# Designing a helical minibinder for a nucleotidyltransferase domain

This site on a nucleotidyltransferase domain-containing protein from Clostridia poses a mixed chemical problem. Acidic side chains, which are costly to strip of water, lie beside a patch of aliphatic and aromatic ones, and a binder must accommodate both. All structures and binding effects described here were computed, and would need confirming by experiment.

Target sequence: MRKRYSLIKKKRSVILNKIKDLLAAKKEISFVYVHGSFIDGETFSDIDIAVYLSPMPAGTDSIYYEFALESAIEEQTGYPVDVRIINKAPLSFKFSVLRSGKCILEKDEDLRVAFQERTTSMYYDFAPFREQYLKEVLKL

Starting binder, 63 residues: DLERRVRRLVKRAYVMSDSRESFARAVEELKDEIEEEFKDDPELVEEAKALIDAWAAEFLSQQ

Structure prediction before any mutation:
């Protein structure tokens, strides 16, 4: 059974700063979101991290890249970590991260804003999803 | 979230395998573990196995 952790907001902020500092040293990382229960839950079983790469490293297997970051962050924080490169993730996942995640690192504001605008626009172009979003998020 | 949890399991299998053959074996072992752990929920097992295959195929295509 997977272990669950309980940490107050102040201690979670210390961990977020450690993650931010570690990832800031990576030249290819343009912005980072933390999402999932570490951000919005009273307990969590891991720390979910979405990274945007610009440029995508040539010749690098993206799955090995994610695993290497997970290992490095887990070593520094002592908690299980799940890293996902968000550049080509499914639309619903991208939108979920933007809606409920927290941006902890932003080296290129224009790139992050463009990503947010494109993702949001594409998500709302599916009219049924847009109506459902308004009902659930804005309570209309 | 089933999709995200399955992806993480397949990622570990992918990284820990040193050949396509050993990855294929690890994928089948993962399916066997899912079947045993959730044997009283066959719809969940079917969904999880389909996700395992989808993620495995996607990871292999990135090579």
């Amino acid at each position: 059974m997977r272990k669950r952790y309980s940490l107050i907001k102040k201690k979670r902020s210390v961990i977020l700063n450690k993650i931010k500092d570690l990832l800031a040293a990576k030249k290819e990382i343009s912005f980072v979101y933390v999402h999932g229960s570490f951000i919005d839950g009273e307990t969590f079983s891991d720390i979910d991290i979405a990274v945007y790469l610009s440029p995508m490293p040539a010749g690098t297997d993206s799955i090995y890249y994610e695993f290497a970051l997970e290992s490095a962050i887990e070593e520094q924080t002592g908690y299980p970590v799940d890293v996902r490169i968000i550049n080509k993730a499914p639309l619903s996942f991208k939108f979920s991260v933007l809606r409920s995640g927290k941006c902890i690192l932003e080296k290129d504001e224009d790139l992050r804003v463009a990503f947010q605008e494109r993702t949001t626009s594409m998500y709302y172009d599916f009219a049924p999803f847009r109506e459902q979003y308004l009902k659930e998020v804005l309570k209309l | 979230d089933l999709e995200r949890r399955v992806r993480r399991l397949v990622k570990r299998a992918y990284v820990m395998s040193d050949s396509r053959e050993s990855f294929a074996r690890a994928v089948e072992e993962l399916k066997d573990e899912i079947e045993e752990e959730f044997k009283d929920d066959p719809e969940l097992v079917e969904e999880a196995k389909a996700l395992i295959d989808a993620w495995a195929a996607e990871f292999l295509s990135q090579q």

In the starting model, the binder's first helix presented R4, R7, R8 and K11 to the target's acids, and Y14 and V15 to the patch formed by target I63, Y64 and F67. Binder F59 and Q62 reached in from the third helix. Each trial edited the best design so far, called the template, and was compared with it.

## Trial 1: R4->Y, R8->M, Y14->A

The predicted outcome of R4->Y, R8->M and Y14->A was a large loss of binding. In the template, R4 formed salt bridges with target D48 and D82, R8 paired with target D46, and Y14 lay against target I63 and Y64 while hydrogen-bonding to D61. The variant could not be placed reliably, so its new contacts were unknown. Losing the charges, the ring or both could have been responsible.

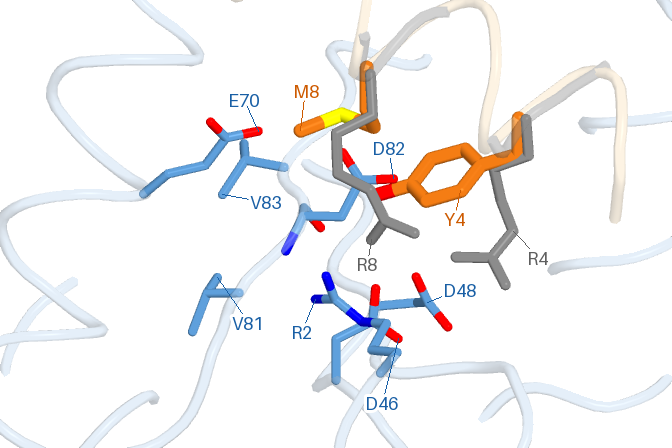
R4->Y and R8->M are laid onto the template's pose near target D46, D48 and D82, with old side chains gray, new ones orange and target residues blue. In every panel, a dashed line is a polar contact in that particular model; some don't hold up in repeat predictions, and the text doesn't count them.

## Trial 2: R7->S, S17->M

Were the binder to take on R7->S and S17->M, the expected result would be much weaker binding. Binder R7 had paired with target E66 and rested against target R84, while loop residue S17 only grazed target Y64. No dependable pose emerged. Serine was probably too short to replace arginine's contacts, although the methionine may also have contributed.

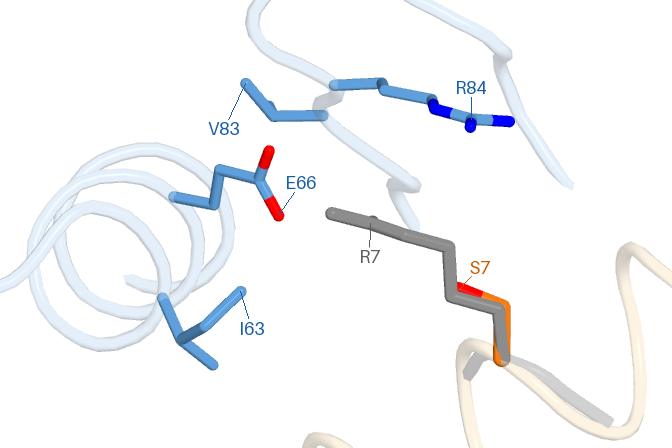
R7->S is overlaid on the template's pose beside target E66 and R84.

## Trial 3: R7->E, Y14->M, S17->W

The variant with R7->E, Y14->M and S17->W was predicted to bind far less tightly than the template. Its placement was uncertain, but glutamate would plausibly repel target E66, the former partner of R7, despite the positive target R84 nearby. The other edits removed a ring from the hydrophobic patch and added bulk near target Y64, so charge reversal was only one suspect.

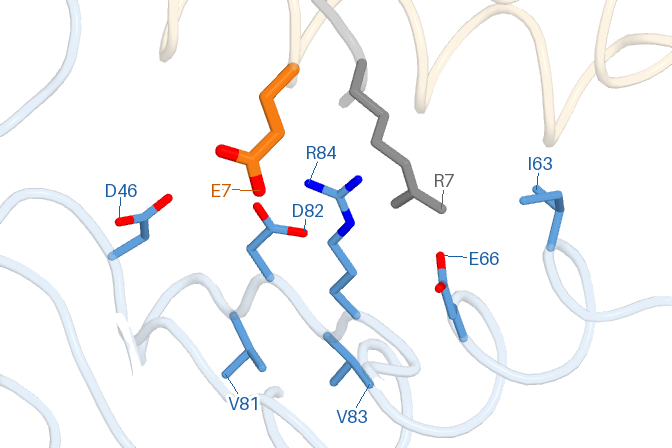
R7->E is shown on the template's pose with target E66, D82 and R84.

## Trial 4: Y14->H, F59->K

The computed outcome of Y14->H with F59->K was a steep drop in binding. Both original rings had touched target I63, approaching from the binder's first and third helices. Polar histidine and charged lysine would presumably cover that greasy side chain less well, though there was no trustworthy pose in which to check.

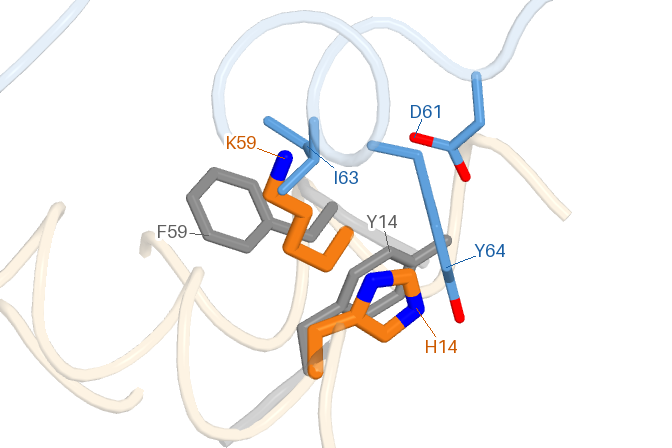
Y14->H and F59->K are superimposed on the template's pose around target D61, I63 and Y64.

## Trial 5: R4->K, K11->A, F59->L

With R4->K, K11->A and F59->L, the modelled result was a severe loss of binding. Binder K11 had spanned both chemistries of the site, lying against target I63, forming salt bridges with E66, E70 and D82, and hydrogen-bonding to the V83 backbone. The variant had no well-defined position. Alanine seemed the likeliest cause, since the other edits preserved charge or hydrophobicity, but it was not tested alone.

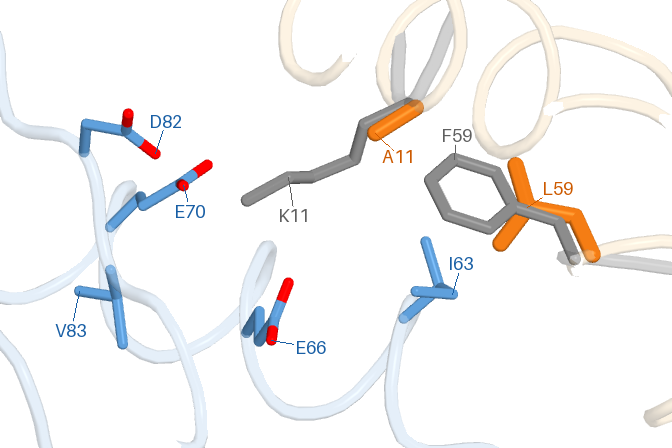
K11->A and F59->L appear on the template's pose with target I63, E66, E70 and D82.

## Trial 6: K11->N, Y14->W

The K11->N, Y14->W variant was expected to bind much more weakly than the template. Asparagine can donate hydrogen bonds, but lacks the reach and charge that lysine brought to target E66 and E70. Tryptophan might also have crowded target I63 and Y64, where tyrosine had fitted. Without a credible pose, both explanations remained inferences.

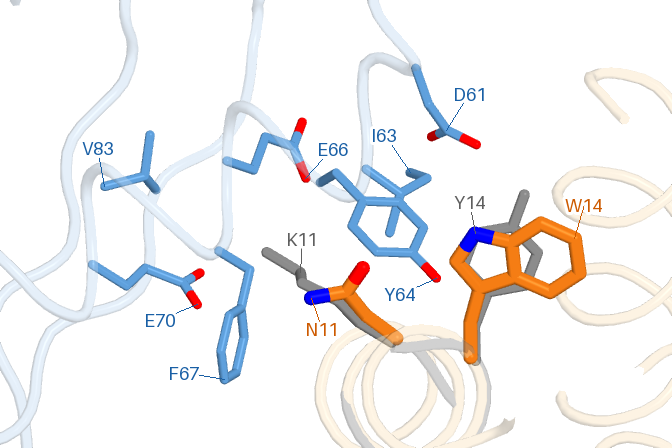
K11->N and Y14->W are laid onto the template's pose near target I63, Y64, E66 and E70.

## Trial 7: K11->R, M16->V

The outcome predicted for K11->R and M16->V was a large loss of binding. Binder M16 had merely brushed target F67, and arginine preserved the charge of K11, yet the variant could not be positioned with confidence. Perhaps lysine's compact ammonium group fitted among the target's acids better than a broad guanidinium group. Alternatively, valine, a poor helix former, may have disturbed the first helix.

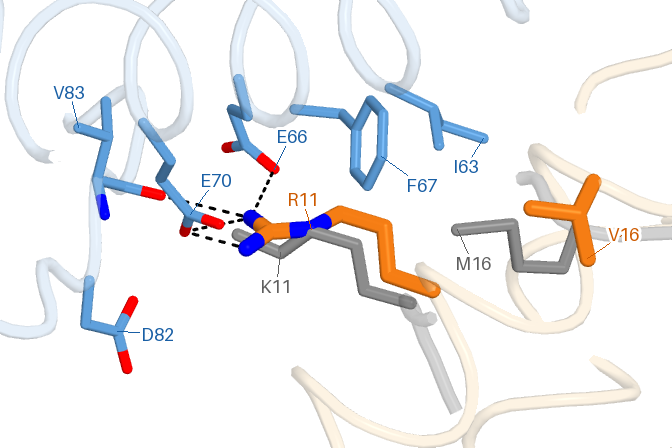
K11->R and M16->V are shown with target E66, F67, E70 and D82.

## Trial 8: A48->G, Q62->L

Were the binder to take on A48->G and Q62->L, the predicted result would be a large improvement in binding. In the third helix, Q62 had hydrogen-bonded to target S62, whereas leucine settled against target G59, T60 and I63. Binder R12 gained contact with target F67, Y14 exchanged target D61 for T60, and K11 stopped pressing against target E70 but kept that salt bridge.

Better burial of the hydrophobic patch was a plausible explanation. Position 48 had no persistent target contact before or after, though an indirect effect could not be excluded. Both edits entered the template.

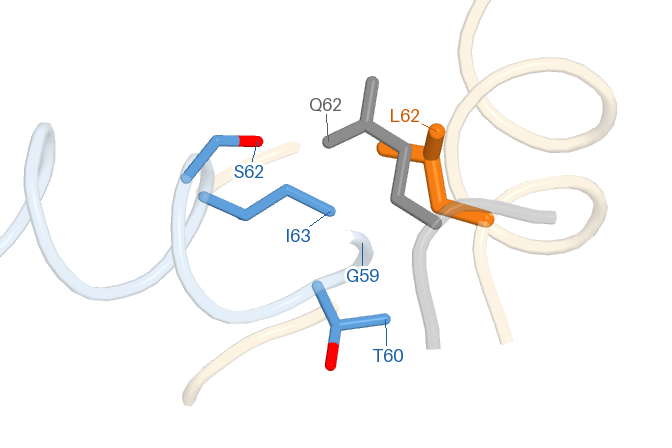
Q62->L is shown beside target G59, T60, S62 and I63.

## Trial 9: R4->H, K11->W

The R4->H, K11->W variant was computed to bind far less tightly than the new template. There, R4 paired with target D48, and K11 with target E66 and E70. Histidine is mostly neutral, and tryptophan is bulky and uncharged, so neither was likely to sustain those salt bridges. No reliable arrangement of the complex was found.

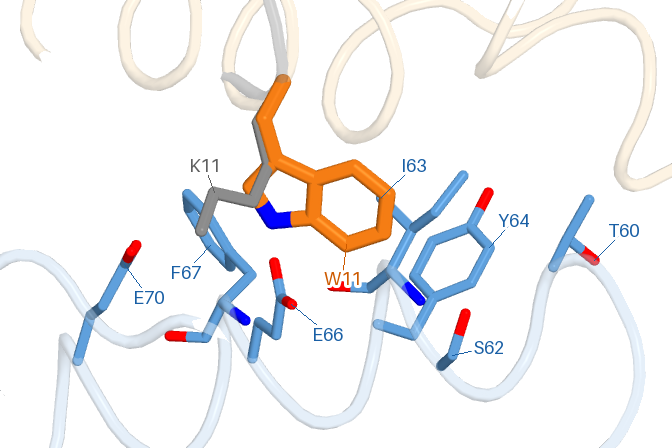
K11->W is overlaid on the template's pose among target I63, E66, F67 and E70.

## Trial 10: K11->F, F59->L

The modelled outcome of K11->F with F59->L was a sharp fall in binding. Phenylalanine might have covered target I63 as lysine's carbon chain had, but could not replace its salt bridges or its hydrogen bond to the target V83 backbone. Leucine also offered I63 less surface than F59 had. The pose was unresolved, and the two effects could not be separated.

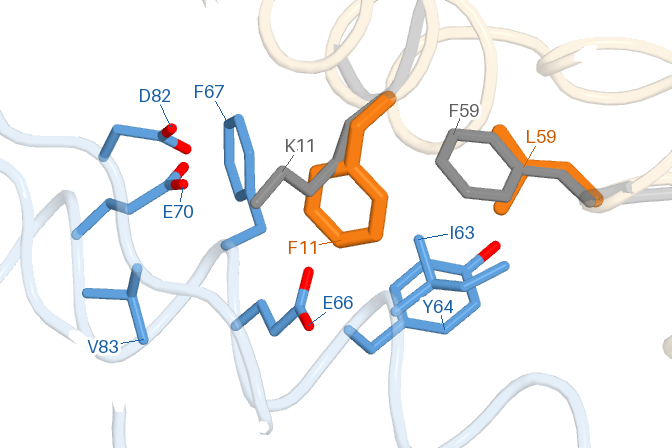
K11->F and F59->L are placed on the template's pose near target I63, E66, E70 and V83.

## Trial 11: R4->H, K11->Y, V15->L

Taking on R4->H, K11->Y and V15->L was predicted to weaken binding greatly. The first two edits removed positive charges facing target D48, E66 and E70, which a tyrosine hydroxyl would be unlikely to make up for. Binder V15 had nestled against target Y64 and F67, where leucine may have been too large. The variant's own contacts could not be established.

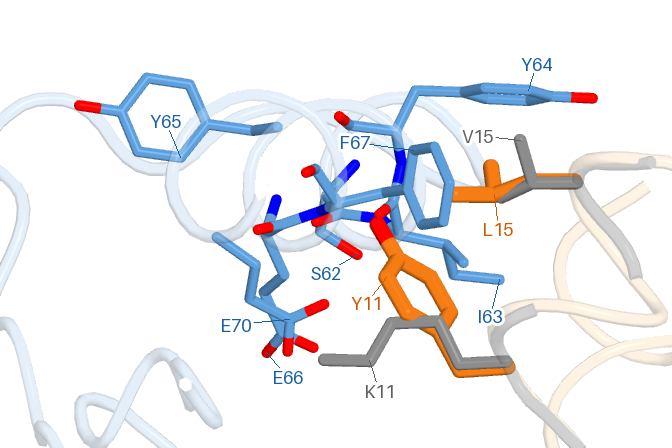
K11->Y and V15->L are drawn on the template's pose with target Y64, E66, F67 and E70.

## Trial 12: K11->V, E37->I, L62->W

The variant carrying K11->V, E37->I and L62->W was expected to bind much less tightly than the template. Valine could not reproduce the polar contacts of K11, nor isoleucine the hydrogen bond from second-helix E37 to the target M1 backbone. Tryptophan may have overfilled the space beside target G59, T60 and I63. No convincing pose was available to distinguish these possibilities.

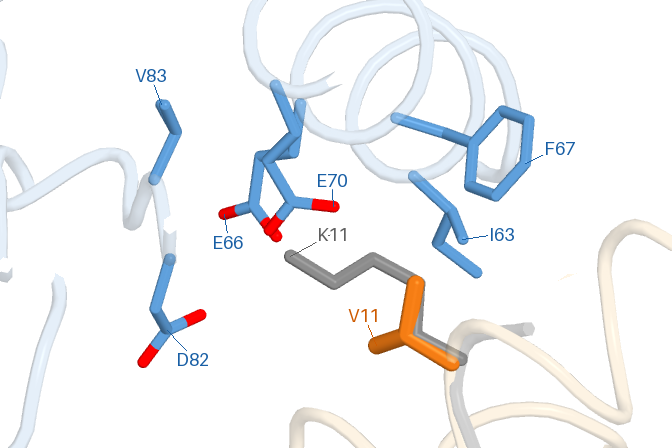
K11->V is superimposed on the template's pose beside target E66, E70 and V83.

## Trial 13: V6->A, Y14->F

The predicted outcome of V6->A and Y14->F was a gain in binding. Binder Y14 had rested on target T60 and I63, and phenylalanine kept those contacts while adding Y64. The tyrosine's hydrogen bond to target D61 had already disappeared in trial 8, so its hydroxyl may have become dispensable. Position 6, also in the first helix, made no lasting target contact in either form, and its share was unknown. Both edits were carried forward.

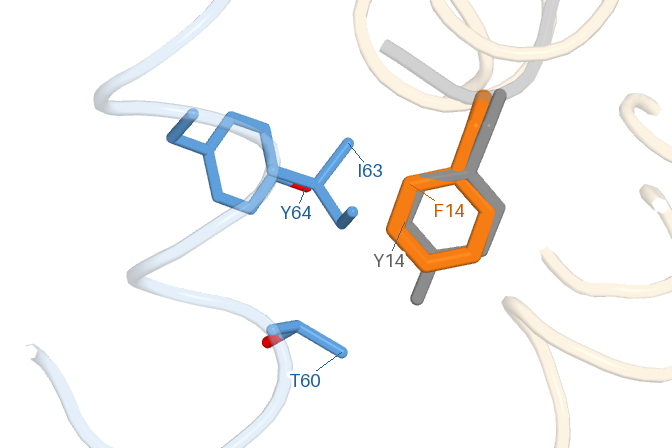
Y14->F is shown with target T60, I63 and Y64.

## Trial 14: R4->Y, Q63->S

Were the binder to adopt R4->Y and Q63->S, the computed result would be a loss of binding. Tyrosine found a contact with target F93 but gave up arginine's salt bridge to target D48. At the binder's end, Q63 had leaned on target T60, which serine scarcely reached. The aromatic contact apparently did not repay these losses, and the template stayed unchanged.

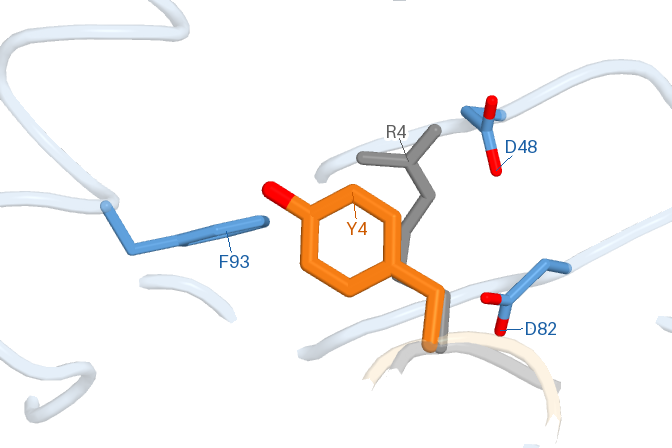
R4->Y is shown near target D48, D82 and F93.

## Trial 15: R8->W, E29->R, L30->A

The variant with R8->W, E29->R and L30->A was predicted to bind more tightly than the template. By this stage, binder R8 paired with target E74 but still sat near the like charge of target R2. Tryptophan instead hydrogen-bonded to target E70 and lay against D82, plausibly relieving repulsion while retaining a polar contact through its ring NH.

Binder E37 also gained packing against target R2, and binder W55 against target R84. The second-helix positions 29 and 30 had no consistent target contact, but could have acted indirectly. All three edits joined the template.

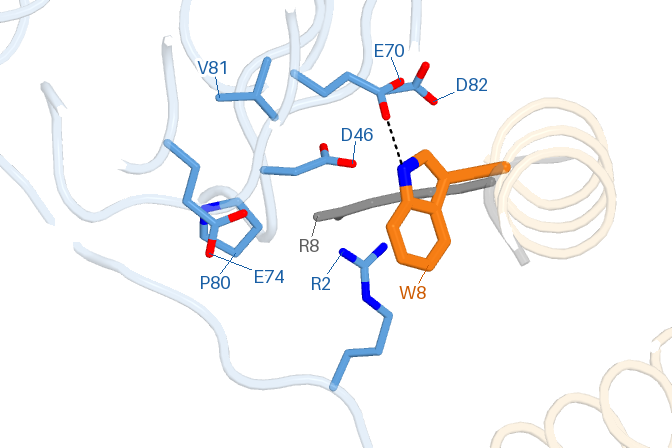
R8->W is shown among target R2, E70, E74 and D82.

## Trial 16: R7->W, F14->Y

The expected outcome of R7->W with F14->Y was a major loss of binding. Tryptophan could not preserve the salt bridge from R7 to target E66, while tyrosine returned a hydroxyl to the ring beside target T60, I63 and Y64. The variant lacked a dependable pose. Because earlier templates had accommodated Y14, suspicion fell mainly on position 7.

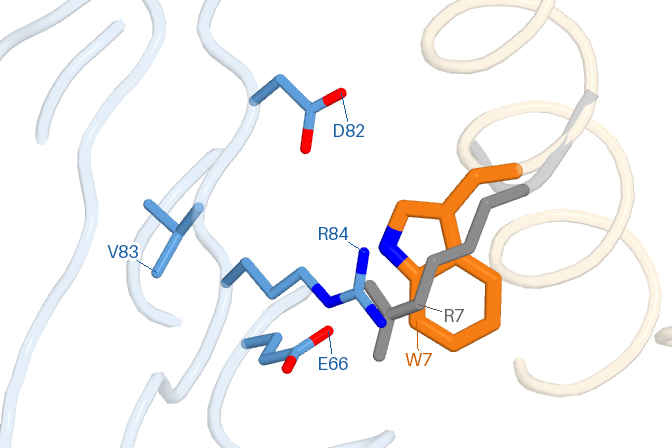
R7->W is laid onto the template's pose near target E66 and R84.

## Trial 17: R5->Y, R7->N, W8->K

With R5->Y, R7->N and W8->K, the predicted result was far weaker binding. Binder R5 had touched target R2, so tyrosine might have eased a repulsion. However, asparagine lacked the charge to pair with target E66, and lysine replaced the ring beside target E70 and D82, possibly renewing repulsion from R2. The placement was too uncertain to reveal new contacts, and the edits were not kept.

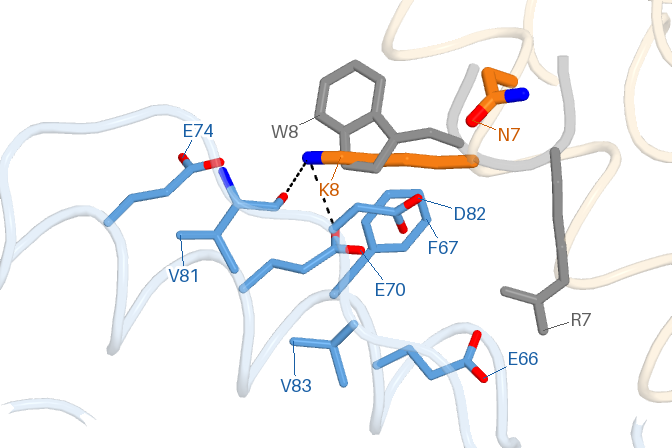
R7->N and W8->K are shown with target E66, E70, E74 and D82.

## The final design and what the target wants

The best design came from trial 15 and was predicted to bind far better than the start. It carried V6->A, R8->W, Y14->F, E29->R, L30->A, A48->G and Q62->L, and its interface was modelled with confidence.

Final sequence: DLERRARWLVKRAFVMSDSRESFARAVERAKDEIEEEFKDDPELVEEGKALIDAWAAEFLSLQ

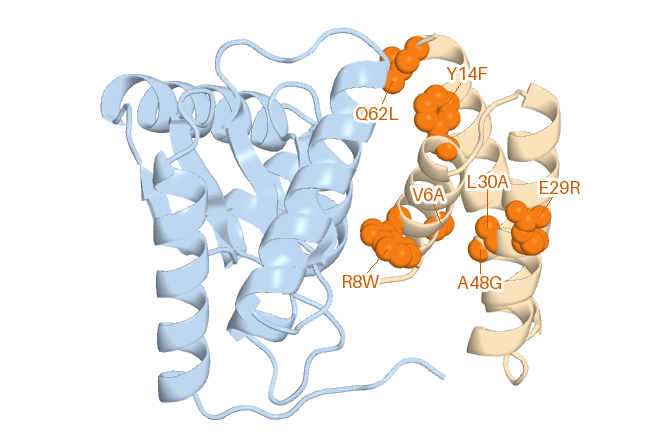
The whole final complex is shown with the target pale blue, the binder pale orange and side chains that differ from the start as orange spheres.

The predictions favored long, positive side chains at particular places on the binder's first helix: R4 facing target D48, R7 facing target E66, and K11 reaching target E66, E70, D82 and the V83 backbone. Position 8, near target R2, did not appear to need a charge, and the best design placed a hydrogen-bonding tryptophan there.

Around target I63, Y64 and F67, the predictions favored nonpolar cover from binder F14 and V15 on the first helix and F59 and L62 on the third. Because every trial combined edits, these individual preferences remained inferences. The computed results argued against polar replacements at binder positions 14 and 59, extra bulk at 14, 15 and 62, and above all replacing R4, R7 or K11, since every variant that did so fared worse, even when the replacement was also positive.